Designing a helical minibinder against UPF0223 protein BN424_1372

How does a binder settle on a surface where greasy side chains lie among charged ones? That is the problem posed by this mostly helical site on UPF0223 protein BN424_1372, from Lactobacillales, where an isoleucine, a tyrosine and a valine share space with lysines, an arginine and glutamates. Each effect described here rests on a computed assessment of a predicted structure, and neither is measured.

Target sequence: MEKSYSYPIDLDWTQDEMIQVIDLWRMVELAYEKGVSREDFLKKYQAFKKVVPAIGEEKKWGREFEHISGYSLYKVVKEAKESNRKSIKL

Starting binder, 73 residues: MRLMKKIELKINKFLKNIVIKIQDKLNDIWEKKRKKYGKDDEDVIFIEEVWFDLAVIEDNFQDRIDELEKELQ

Here is the predicted structure of the unmutated complex.
């Protein structure tokens, strides 16, 4: 089902890089909406960091996604790093 | 009530901007240290952790700003 917004992507990324970033956005959505595996989220976050290693660029993309979706990348990452539970839900 | 909400809004915007300025400063330090010492350097990792905490704090201020702006429309 299509979302009411478009996922932020950089057209200069390779197709694989775009997929990795889109997967992260989907996992951020799951963390807020239904819950997501802590381990799976952190794995996808590390893949995202390989695509966007500079923290300034990471903030730009995360804020852009938060602006359109209402979901904070940073709150999900913080919860995933701090939780002892197998699943995280915001 | 409306005056108090306007004051609270200004305070949240001010504090959010302070957080952003601190993050900008940390980003500059992070870039220099990462370039010189690499991604696994202890200071690089520590700055990333603090920077993440500040980004969450910024989000909290923005949430309150958004709520107040809707109430004041």
């Amino acid at each position: 089902m299509e979302k009411s917004y478009s996922y932020p992507i950089d057209l200069d990324w390779t197709q694989d890089e775009m997929i990795q970033v889109i997967d992260l956005w989907r996992m951020v959505e799951l963390a807020y909406e239904k819950g997501v595996s802590r381990e799976d989220f952190l794995k996808k976050y590390q893949a995202f960091k390989k695509v966007v290693p500079a923290i300034g660029e990471e903030k730009k993309w995360g804020r852009e996604f938060e602006h359109i979706s209402g979901y904070s990348l940073y709150k999900v990452v913080k919860e995933a790093k701090e939780s002892n539970r197998k699943s995280i839900k915001l | 009530m409306r005056l108090m909400k306007k004051i609270e809004l200004k305070i949240n915007k001010f504090l959010k901007n302070i957080v952003i300025k601190i993050q900008d400063k940390l980003n500059d330090i992070w870039e220099k240290k990462r370039k010189k010492y690499g991604k696994d350097d202890e200071d690089v990792i520590f700055i990333e952790e603090v920077w993440f905490d500040l980004a969450v704090i910024e989000d909290n201020f923005q949430d309150r700003i958004d709520e107040l702006e809707k109430e004041l429309q």

The binder meets the site with two helices. The first offers Gln23 and Trp30, and the second supplies most of the contacts, from Glu48 to Asp63. Each step is made on the best design so far and compared with it, and substitutions carry forward only where stated.

What does p.Asp53His + p.Asp59Ala do to the second helix, where Asp53 forms a salt bridge with target Lys78, and Asp59 hydrogen-bonds to target Ser72 close to target Glu66? The modelled interface improves greatly, and both substitutions are kept. His53 finds no lasting partner, Ala59 and binder Asn60 rest against target Lys75, and binder Phe52 gains contact with target Lys81. Relief of repulsion from Glu66 is a plausible cause, though neither substitution is tested alone.

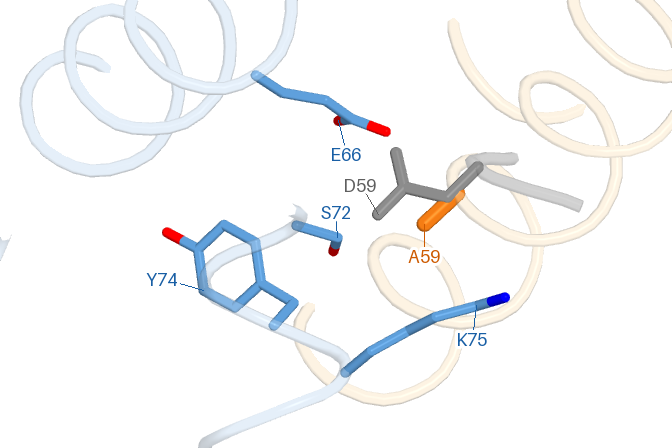
The p.Asp59Ala site, with the old side chain in gray, the new in orange, and target Glu66, Ser72, Tyr74 and Lys75 in blue. Each close-up shows one of several predicted models, with close polar atoms joined by dashes; the text follows the consensus of the predictions, so the two can differ.

How does p.Val56Met fare in the middle of that helix, where valine nestles against target Tyr74 and Lys78? Predicted affinity decreases sharply. The binder can no longer be placed reliably, so its new contacts are unknown. The space may suit a compact, branched side chain better than a long, flexible one.

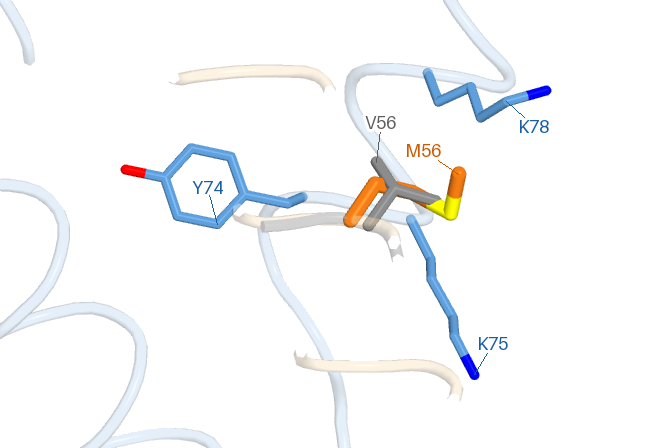
The p.Val56Met site with target Tyr74, Lys75 and Lys78.

What about p.Glu48Gln + p.Val56Leu, which changes the same valine along with a glutamate that pairs with target Lys49, touches target Ile55 and lies near target Glu58? This variant comes out far behind in the prediction, with no dependable binding arrangement. Glutamine cannot form the salt bridge and leucine needs more room than valine, so either could be responsible.

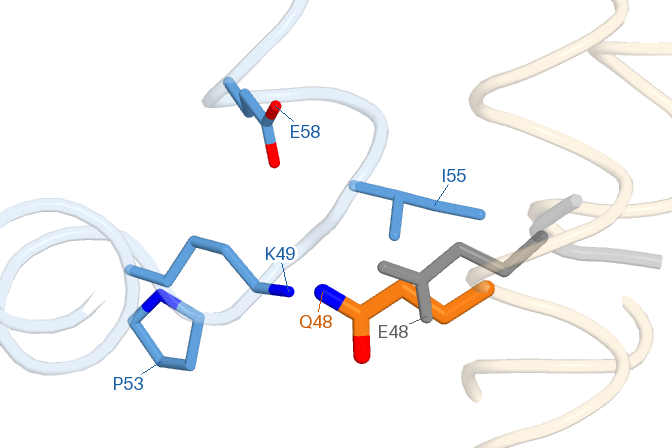
The p.Glu48Gln site with target Lys49, Pro53, Ile55 and Glu58.

On the first helix, what follows from p.Gln23Asp + p.Asn27His, given that Gln23 lies against target Lys59 and hydrogen-bonds to it, while Asn27 hydrogen-bonds to the backbone of target Gly56? The pair is predicted to weaken binding greatly, leaving the binder's position uncertain. Aspartate may be too short to replace glutamine, or the histidine ring may fit poorly against the target backbone.

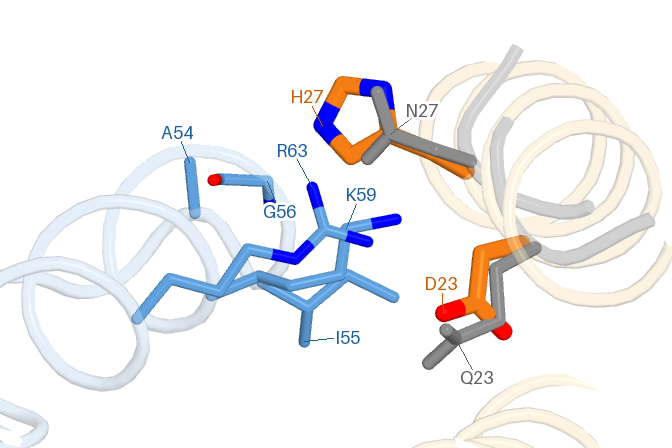
The p.Gln23Asp + p.Asn27His sites with target Ala54, Ile55, Gly56, Lys59 and Arg63.

What happens with p.Gln23Glu alone, which adds a negative charge to the side chain touching target Lys59 without changing its length? The modelled interface deteriorates. Glu23 forms a salt bridge with the lysine but loses the packing that glutamine had. In this version of the binder, the ion pair may not repay that loss and the cost of drawing charges out of water.

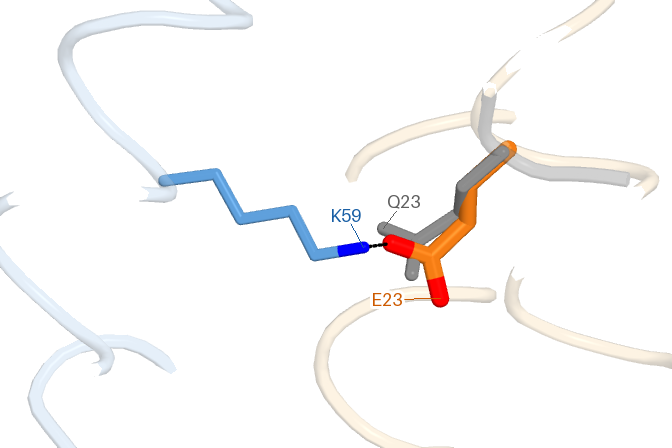
The p.Gln23Glu site with target Lys59.

How does the binder respond to p.Asn27Glu + p.Trp30His + p.Glu48Leu, which replaces, in turn, its partners for the target's Gly56 backbone, Ala54 and Ile55 patch, and Lys49 charge? It is expected to be a much weaker binder, and no trustworthy complex emerges. A smaller ring, a missing salt bridge and a carboxylate beside the target backbone could each contribute.

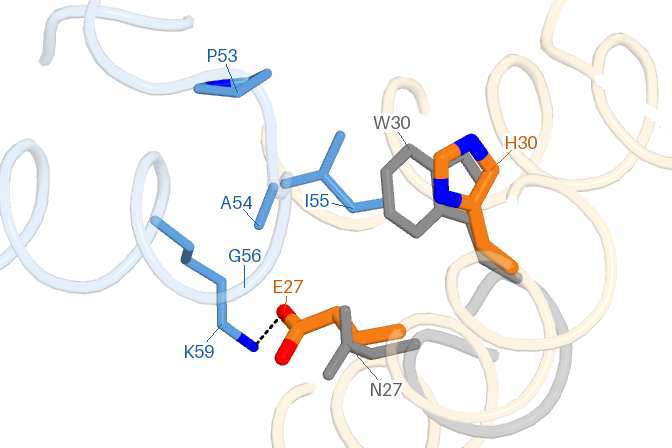
The p.Asn27Glu + p.Trp30His sites with target Pro53, Ala54, Ile55, Gly56 and Lys59.

What is the effect of p.Asp63Trp, at one end of the second helix's contact face, where aspartate pairs with target Lys75 but sits near the like charge of target Glu66? Predicted affinity decreases steeply, and the binder's placement becomes unclear. The salt bridge may be worth more than the repulsion costs, or tryptophan may simply be too bulky here.

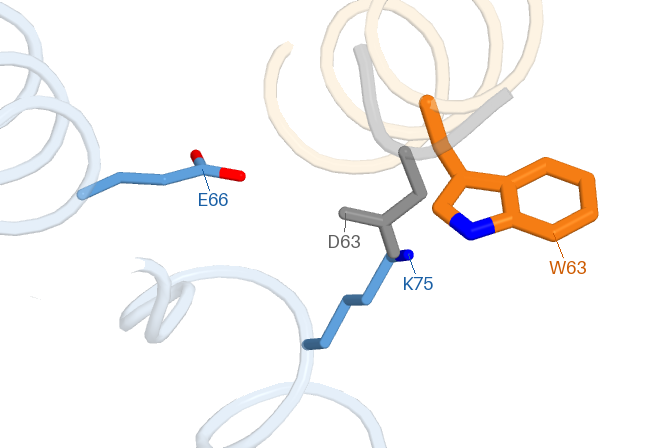
The p.Asp63Trp site with target Glu66 and Lys75.

What comes of p.Asn27Ile, which puts a hydrocarbon in place of the amide bonded to the backbone of target Gly56? It comes out ahead in the prediction and joins the best design so far. Ile27 lies against target Ile55 and Gly56, although binder Gln23 and Asn60 lose their packing with target Lys59 and Lys75, respectively. Covering this nonpolar patch appears to be worth more than the hydrogen bond.

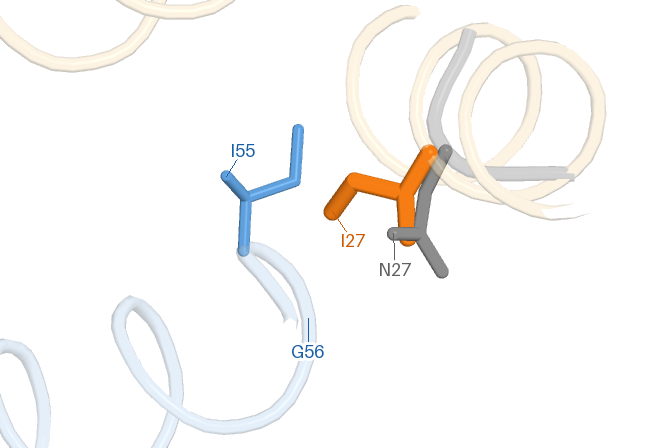
The p.Asn27Ile site with target Ile55 and Gly56.

Where does p.Ala55Ser + p.Asn60His + p.Lys70Arg lead, when binder Ala55 touches target Lys59 and Tyr74, Asn60 hydrogen-bonds to target Lys75, and Lys70 has no regular partner? The modelled interface deteriorates markedly. Ser55 keeps alanine's contacts and adds a hydrogen bond to Lys59, His60 both bonds to and leans on Lys75, and Arg70 stays unengaged. Elsewhere, binder Trp51 gains contact with target Glu58, but binder Glu48 loses target Lys49 and Ile55. That loss may matter, since the contacts at the changed positions do not explain the result.

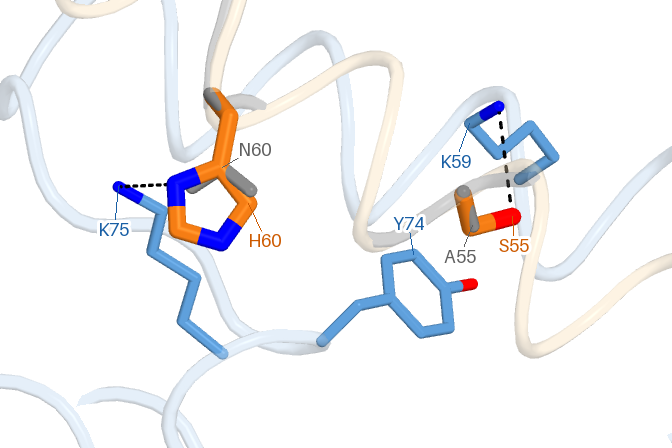
The p.Ala55Ser + p.Asn60His sites with target Lys59, Tyr74 and Lys75.

What does p.Glu48Arg + p.Val56Phe do, replacing the glutamate beside target Lys49 and Ile55 and the valine beside target Tyr74 and Lys78? This step is predicted to weaken binding severely and yields no reliable complex. Arginine would face a like charge, and phenylalanine could crowd the space that valine fills.

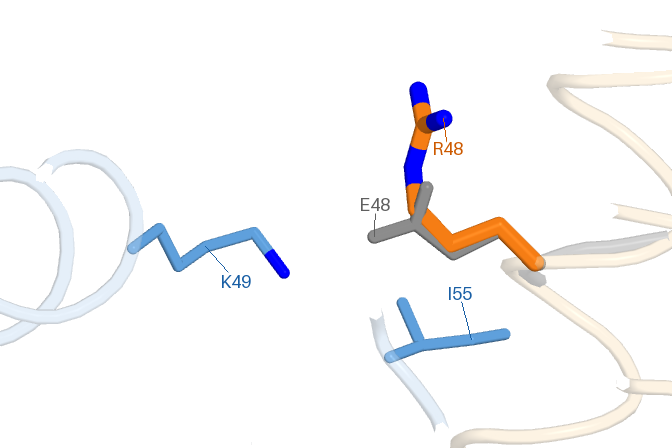
The p.Glu48Arg site, overlaid on the earlier design's pose, with target Lys49 and Ile55.

At the rim of the interface, how does p.Glu31Lys + p.Arg34Phe fare, where these first-helix residues only graze target Gly56 and Pro53, respectively? It comes out behind in the prediction. Neither new side chain holds a contact with the target, and so little was there before that the contacts offer no clear explanation.

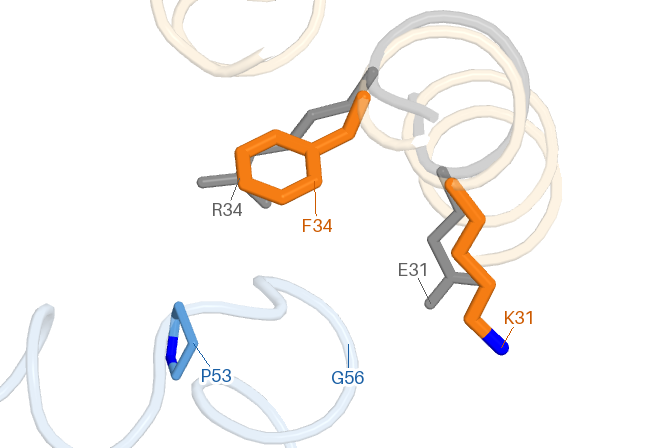
The p.Glu31Lys + p.Arg34Phe sites with target Pro53 and Gly56.

What about p.Ala55Asp + p.Ala59Asn + p.Asn60Tyr, with binder Ala55 resting on target Lys59 and Tyr74, and the other two meeting target Lys75? Predicted affinity decreases greatly, and the binding geometry is unresolved. All three side chains grow, so crowding is plausible, as is a penalty for partly burying the aspartate.

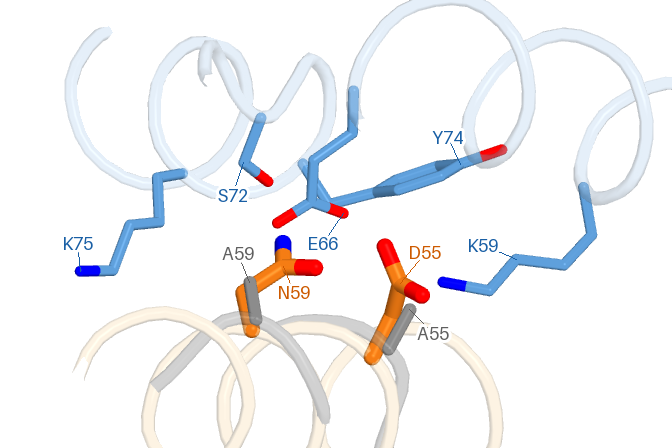
The p.Ala55Asp + p.Ala59Asn sites, overlaid on the earlier design's pose, with target Lys59, Glu66, Ser72, Tyr74 and Lys75.

What follows from p.Trp51Lys, at a second-helix tryptophan that spans target Ile55, Lys59 and Tyr74? The variant is expected to be a far weaker binder and cannot be positioned with confidence. The likely reason is that lysine lacks the broad ring that covers these residues and brings a positive charge toward Lys59.

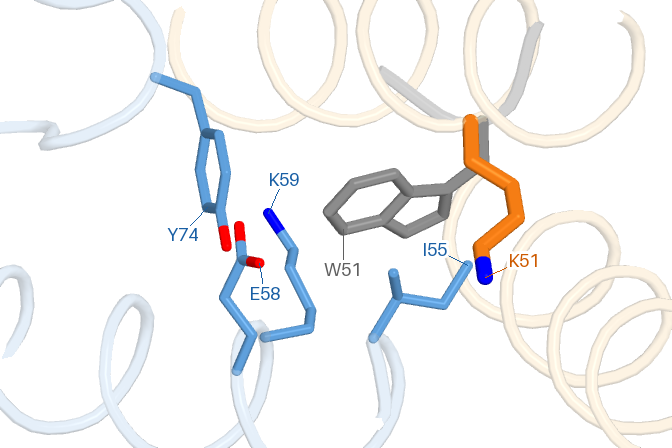
The p.Trp51Lys site, overlaid on the earlier design's pose, with target Ile55, Glu58, Lys59 and Tyr74.

How does p.Phe52Asn + p.Asp63Glu turn out, given that Phe52 touches target Tyr74, Val77, Lys78 and Lys81, and Asp63 pairs with target Lys75? It falls far behind in the prediction, without a dependable bound structure. Asparagine is probably a poor cover for this hydrophobic surface, though the longer acid at position 63 may share the blame.

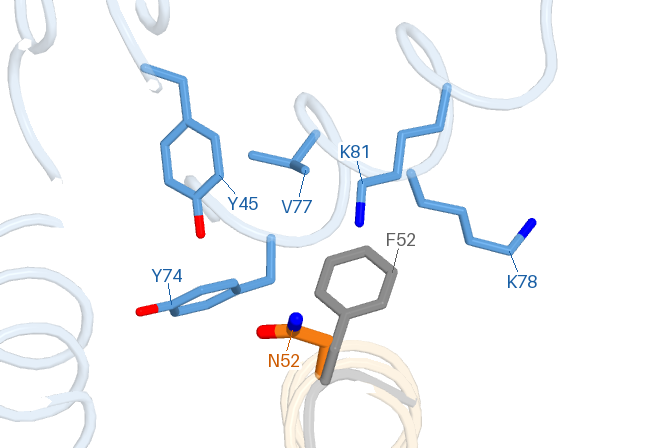
The p.Phe52Asn site, overlaid on the earlier design's pose, with target Tyr45, Tyr74, Val77, Lys78 and Lys81.

What happens when p.Glu48Asp + p.Ala55Leu shortens the acid paired with target Lys49 and enlarges the residue against target Lys59 and Tyr74? The modelled interface deteriorates sharply, and no new contacts can be trusted. Aspartate may fall short of its partner, while leucine may hold the two proteins apart.

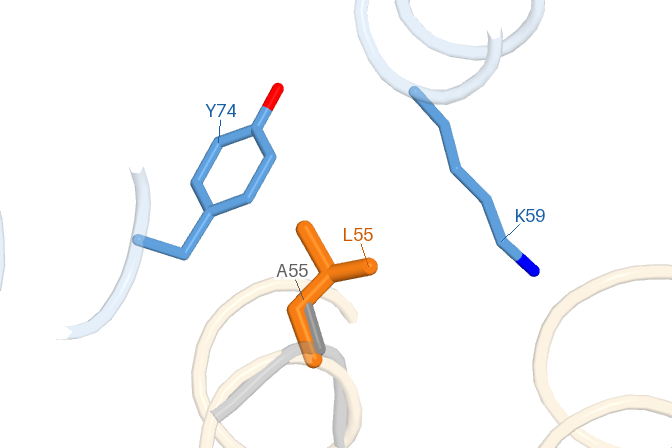
The p.Ala55Leu site with target Lys59 and Tyr74.

What is the effect of p.Gln23Glu + p.Phe52Ile + p.Ala55Ser, with Gln23 now only brushing target Lys59 and Arg63, Phe52 covering the patch around target Val77, and Ala55 touching target Lys59 and Tyr74? Predicted affinity increases, and all three substitutions are kept. Glu23 forms salt bridges with Lys59 and Arg63, Ile52 touches only Val77, and Ser55 hydrogen-bonds to Lys59 while resting on Tyr74. Binder Trp51 gains contact with target Glu58, and binder His53 now lies against target Lys78 and hydrogen-bonds to target Glu82.

The smaller residue at position 52 may let the helix settle differently, but no single substitution can take the credit. Glu23 and Ser55 each appear in an earlier unfavorable step, which suggests that their value depends on their neighbors.

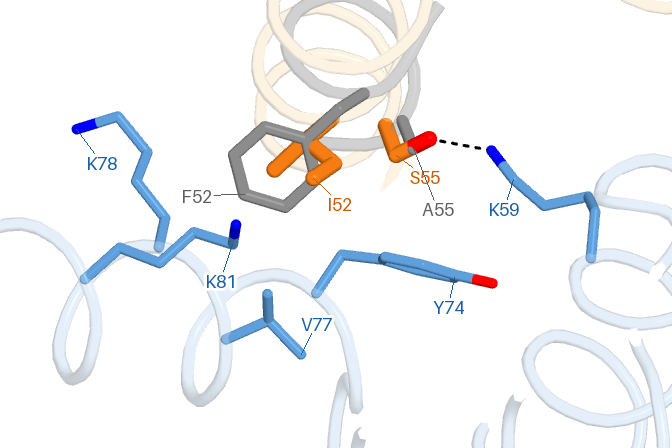
The p.Phe52Ile + p.Ala55Ser sites with target Lys59, Tyr74, Val77, Lys78 and Lys81.

What comes of p.Ile20Val + p.Glu23Val + p.Asp63Leu, where Ile20 skims target Arg63, Glu23 pairs with target Lys59 and Arg63, and Asp63 pairs with target Lys75? The set is predicted to weaken binding greatly, with no clear placement on the target. Removing salt bridges from both helices is a likelier cause than trimming Ile20, although the effects are not separated.

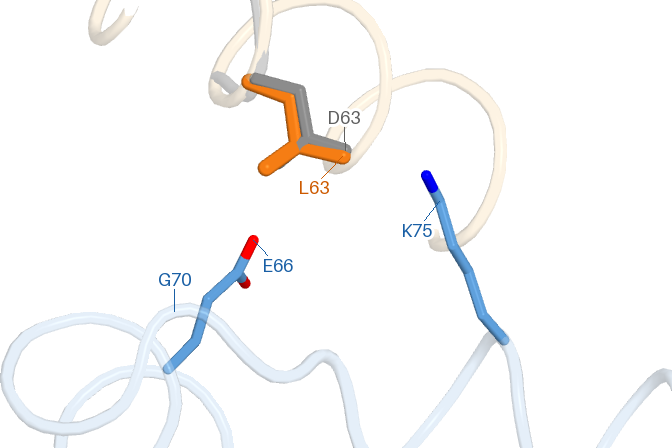
The p.Asp63Leu site, overlaid on the earlier design's pose, with target Glu66, Gly70 and Lys75.

How does p.Glu48Lys fare, reversing the charge of the residue paired with target Lys49? It comes out far behind in the prediction, and the bound arrangement is uncertain. An attraction has probably become a repulsion, consistent with the poor showing of every variant that replaces Glu48.

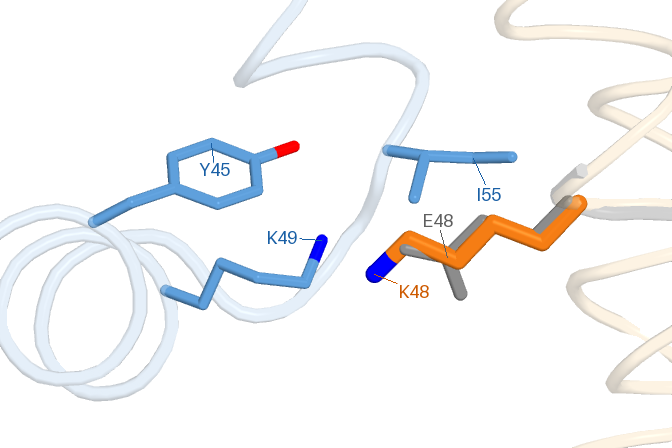
The p.Glu48Lys site, overlaid on the earlier design's pose, with target Tyr45, Lys49 and Ile55.

The best design overall carries p.Gln23Glu + p.Asn27Ile + p.Phe52Ile + p.Asp53His + p.Ala55Ser + p.Asp59Ala. Its interface is predicted with confidence, and it is expected to be a much stronger binder than the starting design.

Final sequence: MRLMKKIELKINKFLKNIVIKIEDKLIDIWEKKRKKYGKDDEDVIFIEEVWIHLSVIEANFQDRIDELEKELQ

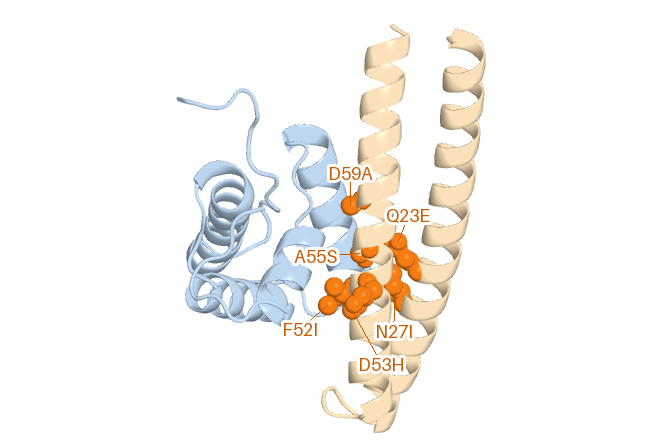
The whole final complex, with the target in pale blue, the binder in pale orange, and side chains that differ from the start as orange spheres.

What, then, does this target want from a binder? The predictions favor a closely fitted hydrophobic center. Binder Trp51 spreads a broad ring across target Ile55, Lys59 and Tyr74, while compact Val56 fits against target Tyr74, Lys75 and Lys78. Binder Ile27 and Trp30 cover the patch around target Ile55, and Ile52 meets target Val77. Small residues at binder positions 55 and 59 and histidine at 53 complete the face, though the evidence for them comes only from combined substitutions.

Around that center, the predictions favor acids that reach the target's positive charges: binder Glu48 for target Lys49, binder Asp63 for target Lys75, and binder Glu23 and the never-varied binder Glu58 for target Lys59 and Arg63. Adding an acid is not enough in itself, since Glu23 is favored only alongside other changes. The predictions argue against enlarging Val56, putting a positive charge at binder position 48 or 51, or trading Asp63 for a bulky hydrophobic residue. Less directly, they also discourage a polar residue at binder position 52, a large one at 55, and an acid at 59 beside target Glu66.